A nanobody against a TTHB210-like protein

The starting design is a nanobody that rests all three of its binding loops, the CDRs, on the TTHB210-like domain-containing protein of Thermus thermophilus.

Target sequence: MNVSEALKGALPNFIPGLGTLYVDPSTLPEGPFLAYDRAGNLVKVVFMVPLKKLNESHKYVDIGTKTLRALGITRIDHVNLIPSGPHPGVSEPHYHIELVLVSVDQERKVLEGEPY

Starting nanobody: QVQLVESGGGLVQAGGTLKLSCAASGSTSGIQRMAWYRQAPGKQRELVASIDPVGITRYADSVKGRFTISKDNAENTLYLRMNSLKPEDTAVYYCKATRLEDSEWVDYWGQGTQVTVSS

Co-folded model of the target and the binder:
């Protein structure tokens, strides 16, 4: 499901630093979100983890393993942890945990900005 | 090392239907996206439709509702079903596969198949 379409345009279809997002609605609000560049190439897998869940009582393990396996991807290039305030689709403060498939330079180039 | 062979092109009257096929062989397990492009005489090659391993599809506005992309994973074959064909759909249609190799995308192209739509 395209996130921009699901939100009726409340978020742009392409977001600089993040790309075009797709999600299985059953995994909302945390994802995984599939982030594509303008050419339709998958750049990264993004999780939106509420800040309230980043505490000593919660444990996140094997993040993205199921998604990467389904995509036939055997390695990631790097991981981003990026704070975000509330926005359409995620009503509370959260982190983007991003499993990036391409090099740092390629990510910045094809997403037209710094990671968001 | 991905080889792509297109088939299914030909001459059809306006309003007709064609189904294109693209057989992929070689190192197909690493393919992250397959697509159909087309190029009319004197024009640049343009995206028609694409599909990824989880089934997310994209279409050019000019073909939405008329064309359907699909993939048979067991046969490693990409399809394009083209309905309600118009003379403006006349072009050479190319299959493309994009494989993620060492943190970079690598594109592989077929040789193309001609589609001609007469009025």

Residues are numbered sequentially along each chain, not by an antibody scheme. In CDR1, Q32 and R33 hydrogen-bond to the backbone of target loop residues L71 and A39, respectively. CDR2 covers target L71 and two strand tyrosines, Y22 and Y36. In CDR3, S103 hydrogen-bonds to target R75 and D77, while W105 lies against target N41, L42 and V102.

All structures and outcomes here are computed, not measured. Every change is made in the binder, and each design is compared with the incumbent, the best so far.

Does binding rise after T98→S/W105→Y? Prediction: yes, it rises. In CDR3, tyrosine keeps the tryptophan's packing against target N41, L42 and V102 and adds a hydrogen bond to the L42 backbone. Position 98 only grazes target N41 either way, while binder S103 and E104 gain contact with target S103 and Q106. The smaller ring may seat the loop better, though neither change is tested alone. Both carry forward.

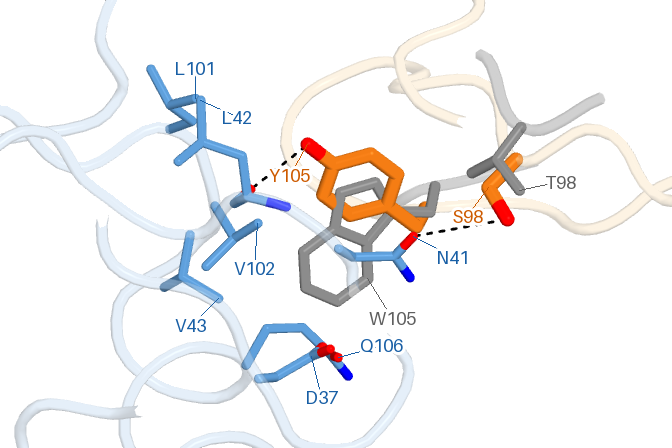
W105→Y/T98→S near target N41, L42 and V102, with old side chains gray, new ones orange and target residues blue. Only one of the repeated predictions is pictured each time, with dashes for its possible hydrogen bonds; the text counts only contacts that most of the models share.

Is it true, as my colleague thinks, that R33→I/R58→Y binds more poorly than the incumbent? Prediction: yes, far more poorly. R33 in the incumbent hydrogen-bonds to the backbone of target A39 and G40, and R58 in CDR2 bonds to target Y22 and lies against Y22 and Y36. The variant cannot be placed reliably, so its contacts are unknown, although an isoleucine side chain cannot supply such bonds. The incumbent stays.

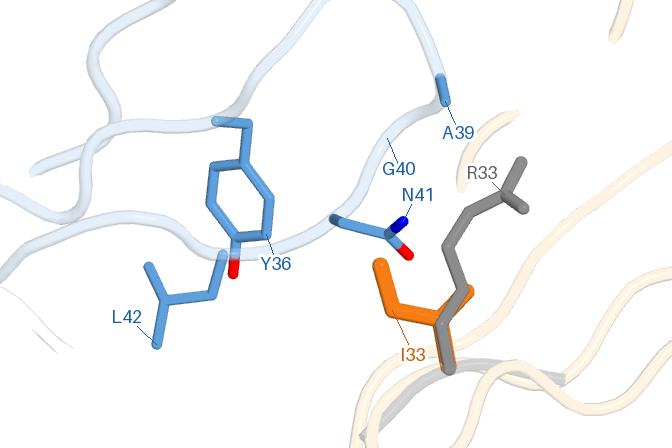
R33→I, laid onto the earlier design's pose, near target A39, G40 and N41.

Does R58→K/L100→R damage binding? Prediction: it does, severely. The changes replace the arginine on target Y22 and Y36 and the CDR3 leucine against target L101. A charge may suit that greasy contact poorly, but no dependable arrangement emerges to separate the effects. Neither is kept.

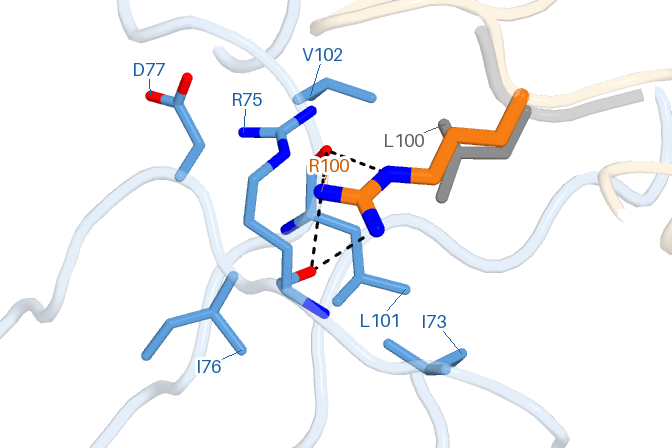
L100→R near target R75, L101 and V102.

May I ask whether R33→N is bad news for binding? Prediction: no, it is good news. Asparagine keeps the bond to the target's A39 backbone and the contact with G40, and trades the G40 backbone bond for one to target N41. A short, neutral amide seems to fit this loop better than a long, charged side chain. This design becomes the incumbent.

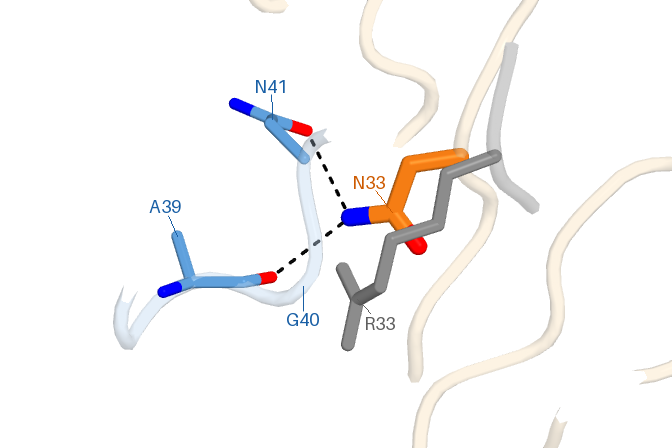
R33→N beside target A39, G40 and N41.

Does binding strengthen after I56→V/S103→G? Prediction: no, it falls. Valine in CDR2 still touches target Y22 and Y36. Glycine keeps the backbone pairing with target S103 but gives up serine's packing and its bonds to target R75 and D77, a plausible source of the loss. The incumbent holds.

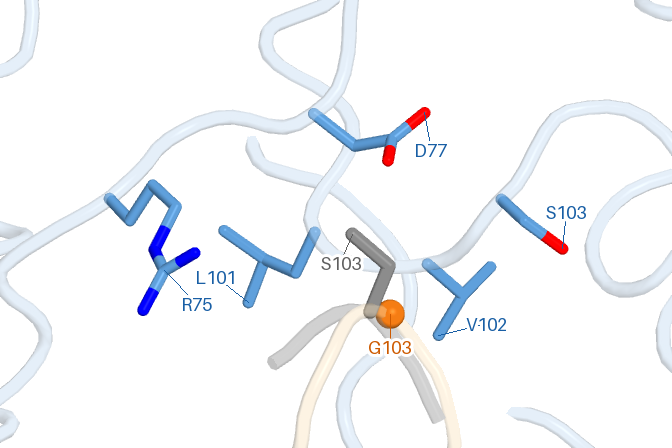
S103→G near target R75, D77 and S103.

Is my colleague right to expect poorer binding from I56→R? Prediction: yes, binding weakens. Arginine still touches target Y22 but replaces packing against Y36 with a hydrogen bond, and binder N33 loses its contacts with target A39, G40 and N41. The aromatic patch appears to prefer a compact hydrophobic partner here, so I56 stays.

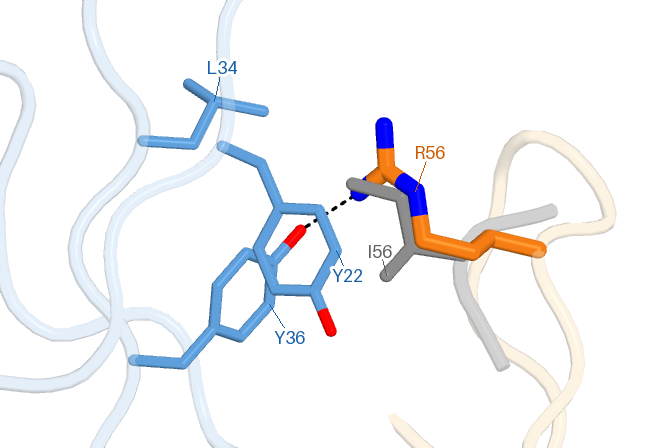
I56→R beside target Y22, L34 and Y36.

Does D52→P harm binding? Prediction: it does, greatly. This CDR2 aspartate hydrogen-bonds to target Y36 and rests against it, whereas proline makes no lasting contact. Binder I56 also loses target Y36, and N33 loses target G40, suggesting that proline's rigid ring disturbs the surrounding fit. D52 stays.

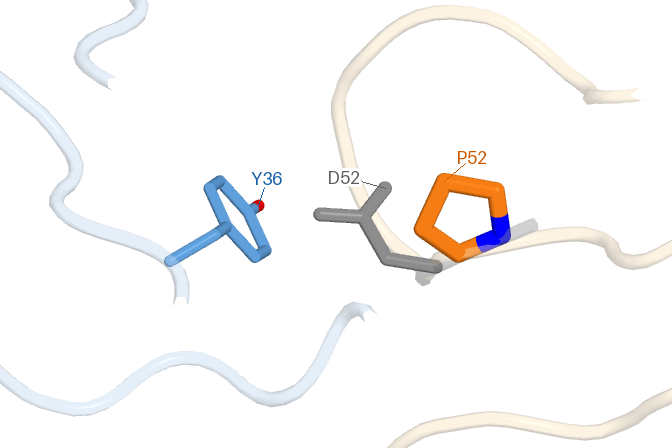
D52→P beside target Y36.

Would S98→Y/S103→F be bad news for binding? Prediction: yes, very bad news. Tyrosine reaches target A39 and N41, where serine hardly touches N41. Phenylalanine spreads over target R75, I76, D77 and V102 and keeps the backbone pairing, but loses the bonds to R75 and D77. Added bulk may be a poor substitute for satisfying those charged residues. Both changes are dropped.

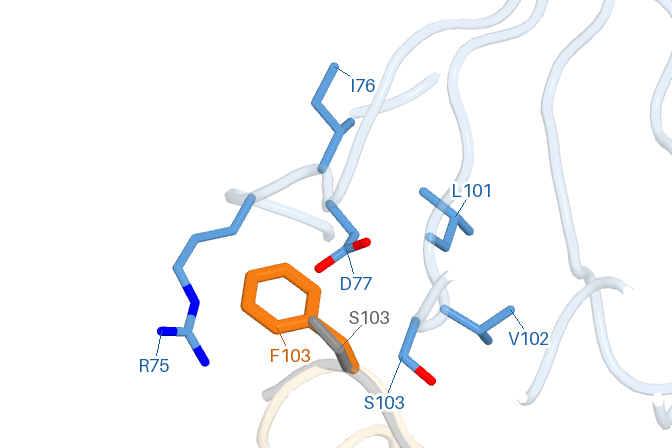
S103→F near target R75, I76, D77 and V102.

Does binding rise with V54→I/I56→V? Prediction: no, it stays about level. In CDR2, I54 adds target A70 to the existing L71 contact, and V56 retains both target tyrosines. A salt bridge also appears between binder K64 and target E5, but the added contacts bring no evident benefit. The incumbent remains.

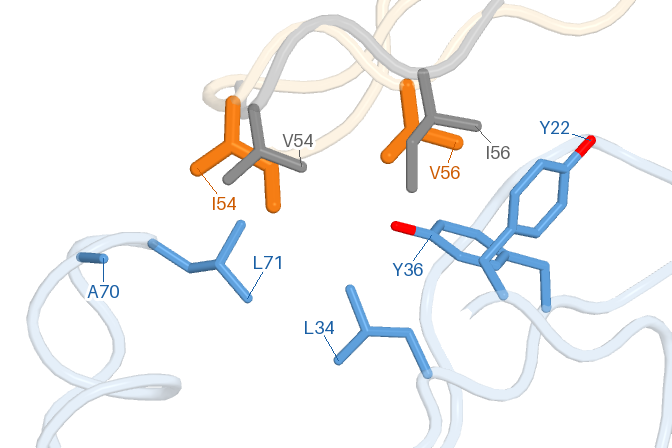
V54→I/I56→V near target Y22, Y36, A70 and L71.

Does S103→G alone bind more poorly, as my colleague suspects? Prediction: yes, it does. The backbone pairing with target S103 survives, but the bonds to target R75 and D77 and the packing against D77, V102 and S103 disappear. With the change isolated, we can infer that serine's small polar side chain matters in this incumbent, which keeps it.

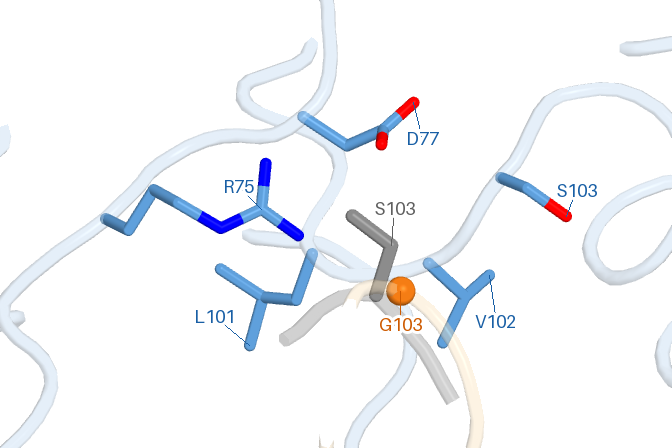
S103→G beside target R75, D77 and V102.

Does S103→F/Y105→S damage binding? Prediction: it does, badly. The changes remove both the hydroxyl that engages target R75 and D77 and the ring lying against target N41, L42 and V102. No trustworthy placement is found, so we cannot say what replaces those contacts. Neither change carries forward.

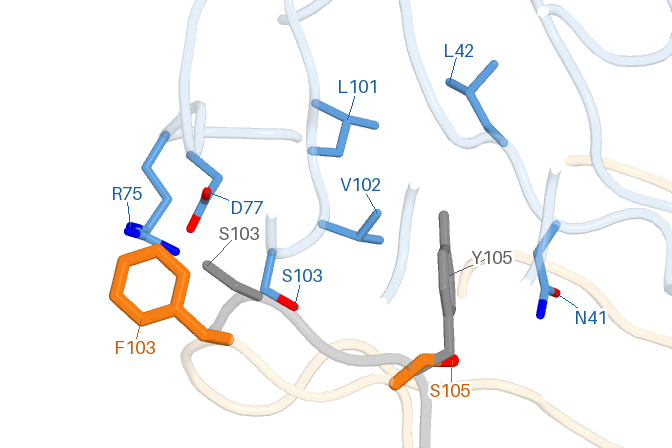
S103→F/Y105→S, laid onto the earlier design's pose, near target L42, R75, D77 and V102.

Is P53→V/R58→M bad news for binding? Prediction: no, it is good news. In CDR2, valine settles against target L71, which proline only brushes. R58 in this incumbent points toward target D37 and G40, whereas methionine lies across target T20, Y22 and Y36. Binder T57 gains a backbone hydrogen bond to target Y22, and framework L47 meets target A39. Better hydrophobic coverage is a likely explanation, though the credit cannot be divided. Both changes join the incumbent.

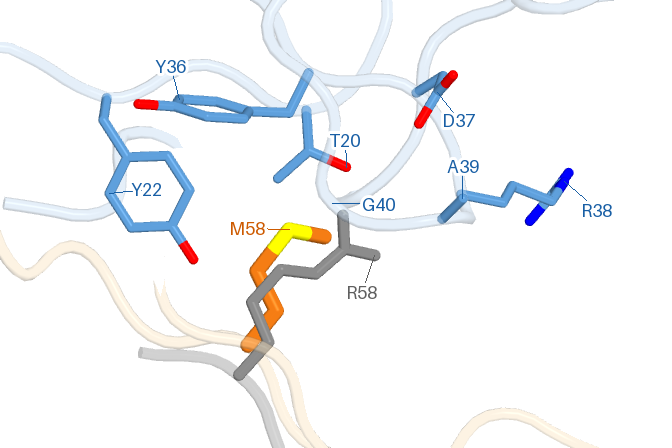
R58→M near target T20, Y22, Y36 and D37.

Does binding improve after V54→I/S103→G? Prediction: no, it stays roughly flat. Either residue at 54 touches target L71, and glycine again forfeits the bonds to target R75 and D77. The contacts do not explain why that loss is now tolerated. The incumbent stands.

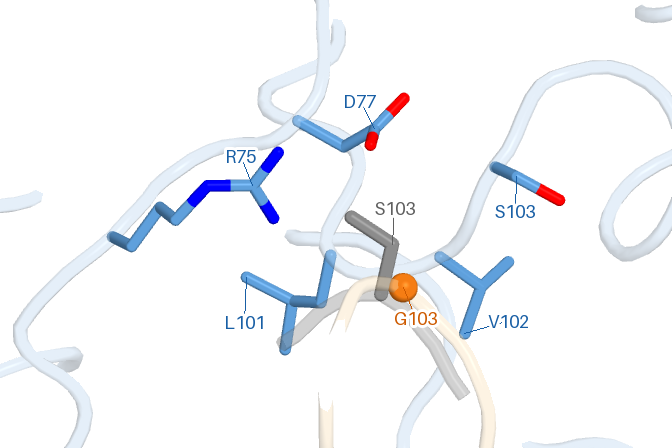
S103→G near target R75, D77 and V102.

Should we share my colleague's view that Q32→K/S103→G binds more poorly? Prediction: no, binding is comparable. Lysine keeps glutamine's bond to the target's L71 backbone and exchanges contact with I73 for a bond to the G72 backbone. Glycine retains only its backbone pairing with target S103. Neither change is adopted.

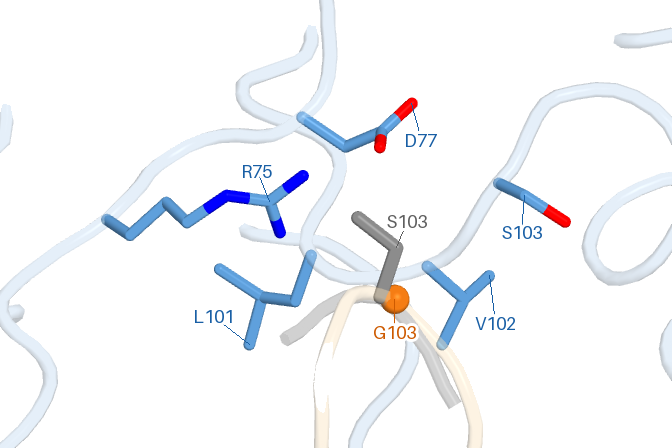
S103→G beside target R75, D77 and S103.

Does I56→V/V106→I hurt binding? Prediction: it does not; binding is about steady. Valine covers target Y22 and Y36 as isoleucine does, and position 106 in CDR3 has no persistent target contact with either side chain. The incumbent is unchanged.

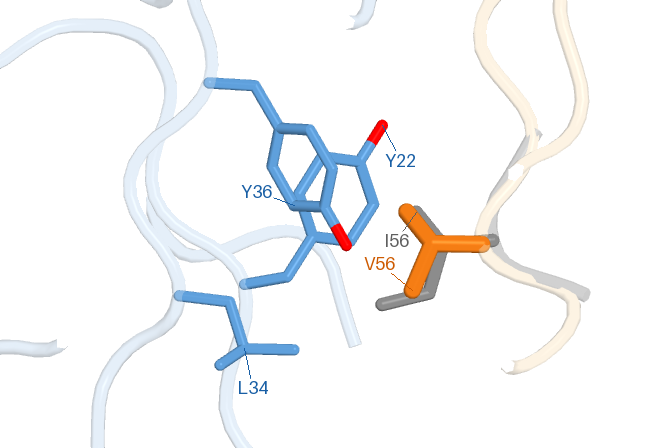
I56→V beside target Y22, L34 and Y36.

Might D52→L/S103→T be bad news for binding? Prediction: yes, binding drops sharply. Leucine touches target Y36 and G40 but cannot make aspartate's hydrogen bond. Threonine preserves serine's packing and backbone pairing yet, despite its hydroxyl, loses the bonds to target R75 and D77. Binder L47, V53 and I56 also shed contacts. Precise polar geometry may matter at either site, and both changes are discarded.

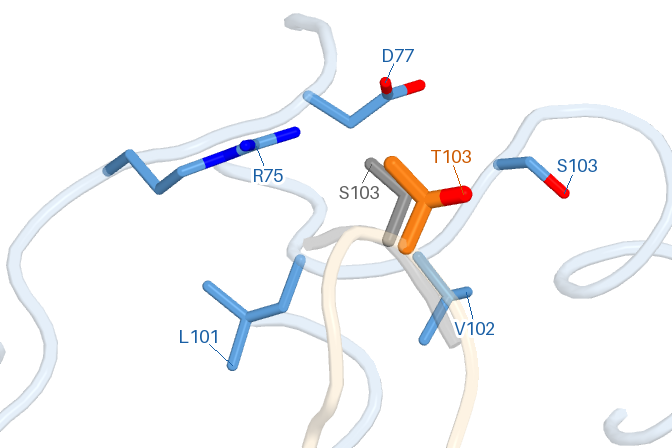
S103→T near target R75, D77, V102 and S103.

Does binding rise after Q32→K alone? Prediction: no, it stays about the same. Lysine again bonds to the backbone of target L71 and G72 and gives up I73. Binder K64 pairs with target E5, while L100 loses target L101. The exchange looks even, which suggests that lysine is not masking a large glycine penalty in Q32→K/S103→G. Q32 stays.

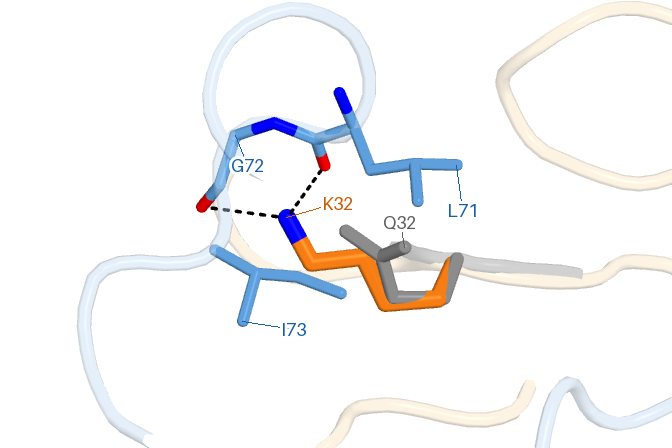
Q32→K beside target L71, G72 and I73.

The best design overall carries R33→N/P53→V/R58→M/T98→S/W105→Y. It is predicted to bind far better than the start, and its interface is modelled with confidence.

Final nanobody: QVQLVESGGGLVQAGGTLKLSCAASGSTSGIQNMAWYRQAPGKQRELVASIDVVGITMYADSVKGRFTISKDNAENTLYLRMNSLKPEDTAVYYCKASRLEDSEYVDYWGQGTQVTVSS

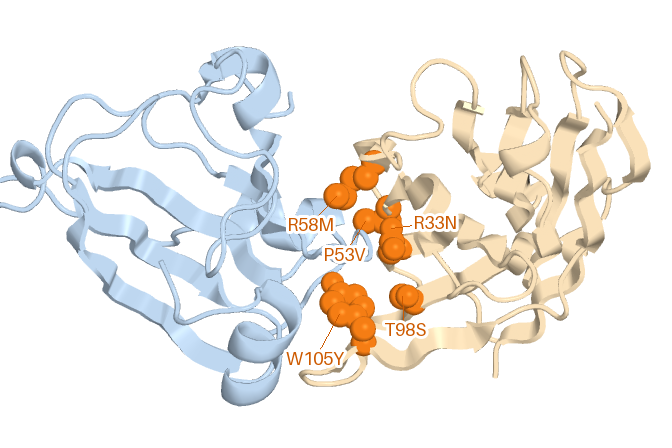
The whole final complex, with the target pale blue, the binder pale orange and side chains that differ from the start as orange spheres.

What does this target want from a binder? The predictions favor hydrophobic CDR2 side chains, with V53 and V54 against target L71, and I56 and M58 over target Y22 and Y36. Isoleucine and valine appear interchangeable at 54 and 56. Around that patch they favor short polar residues: D52 for target Y36, N33 for the target's A39 to N41 loop, and S103 for target R75 and D77. Tyrosine at 105 combines packing with a bond to the target's L42 backbone, while 32 accepts glutamine or lysine. The gains at 53 and 58, like those at 98 and 105, are seen only as pairs.

The predictions disfavor proline at 52 and arginine at 56. Every design with a residue larger than serine at 103 fares far worse, though always alongside another change, and glycine there is costly in one background and tolerated in another. Above all, they favor keeping well-placed hydrogen bonds over trading them for bulk.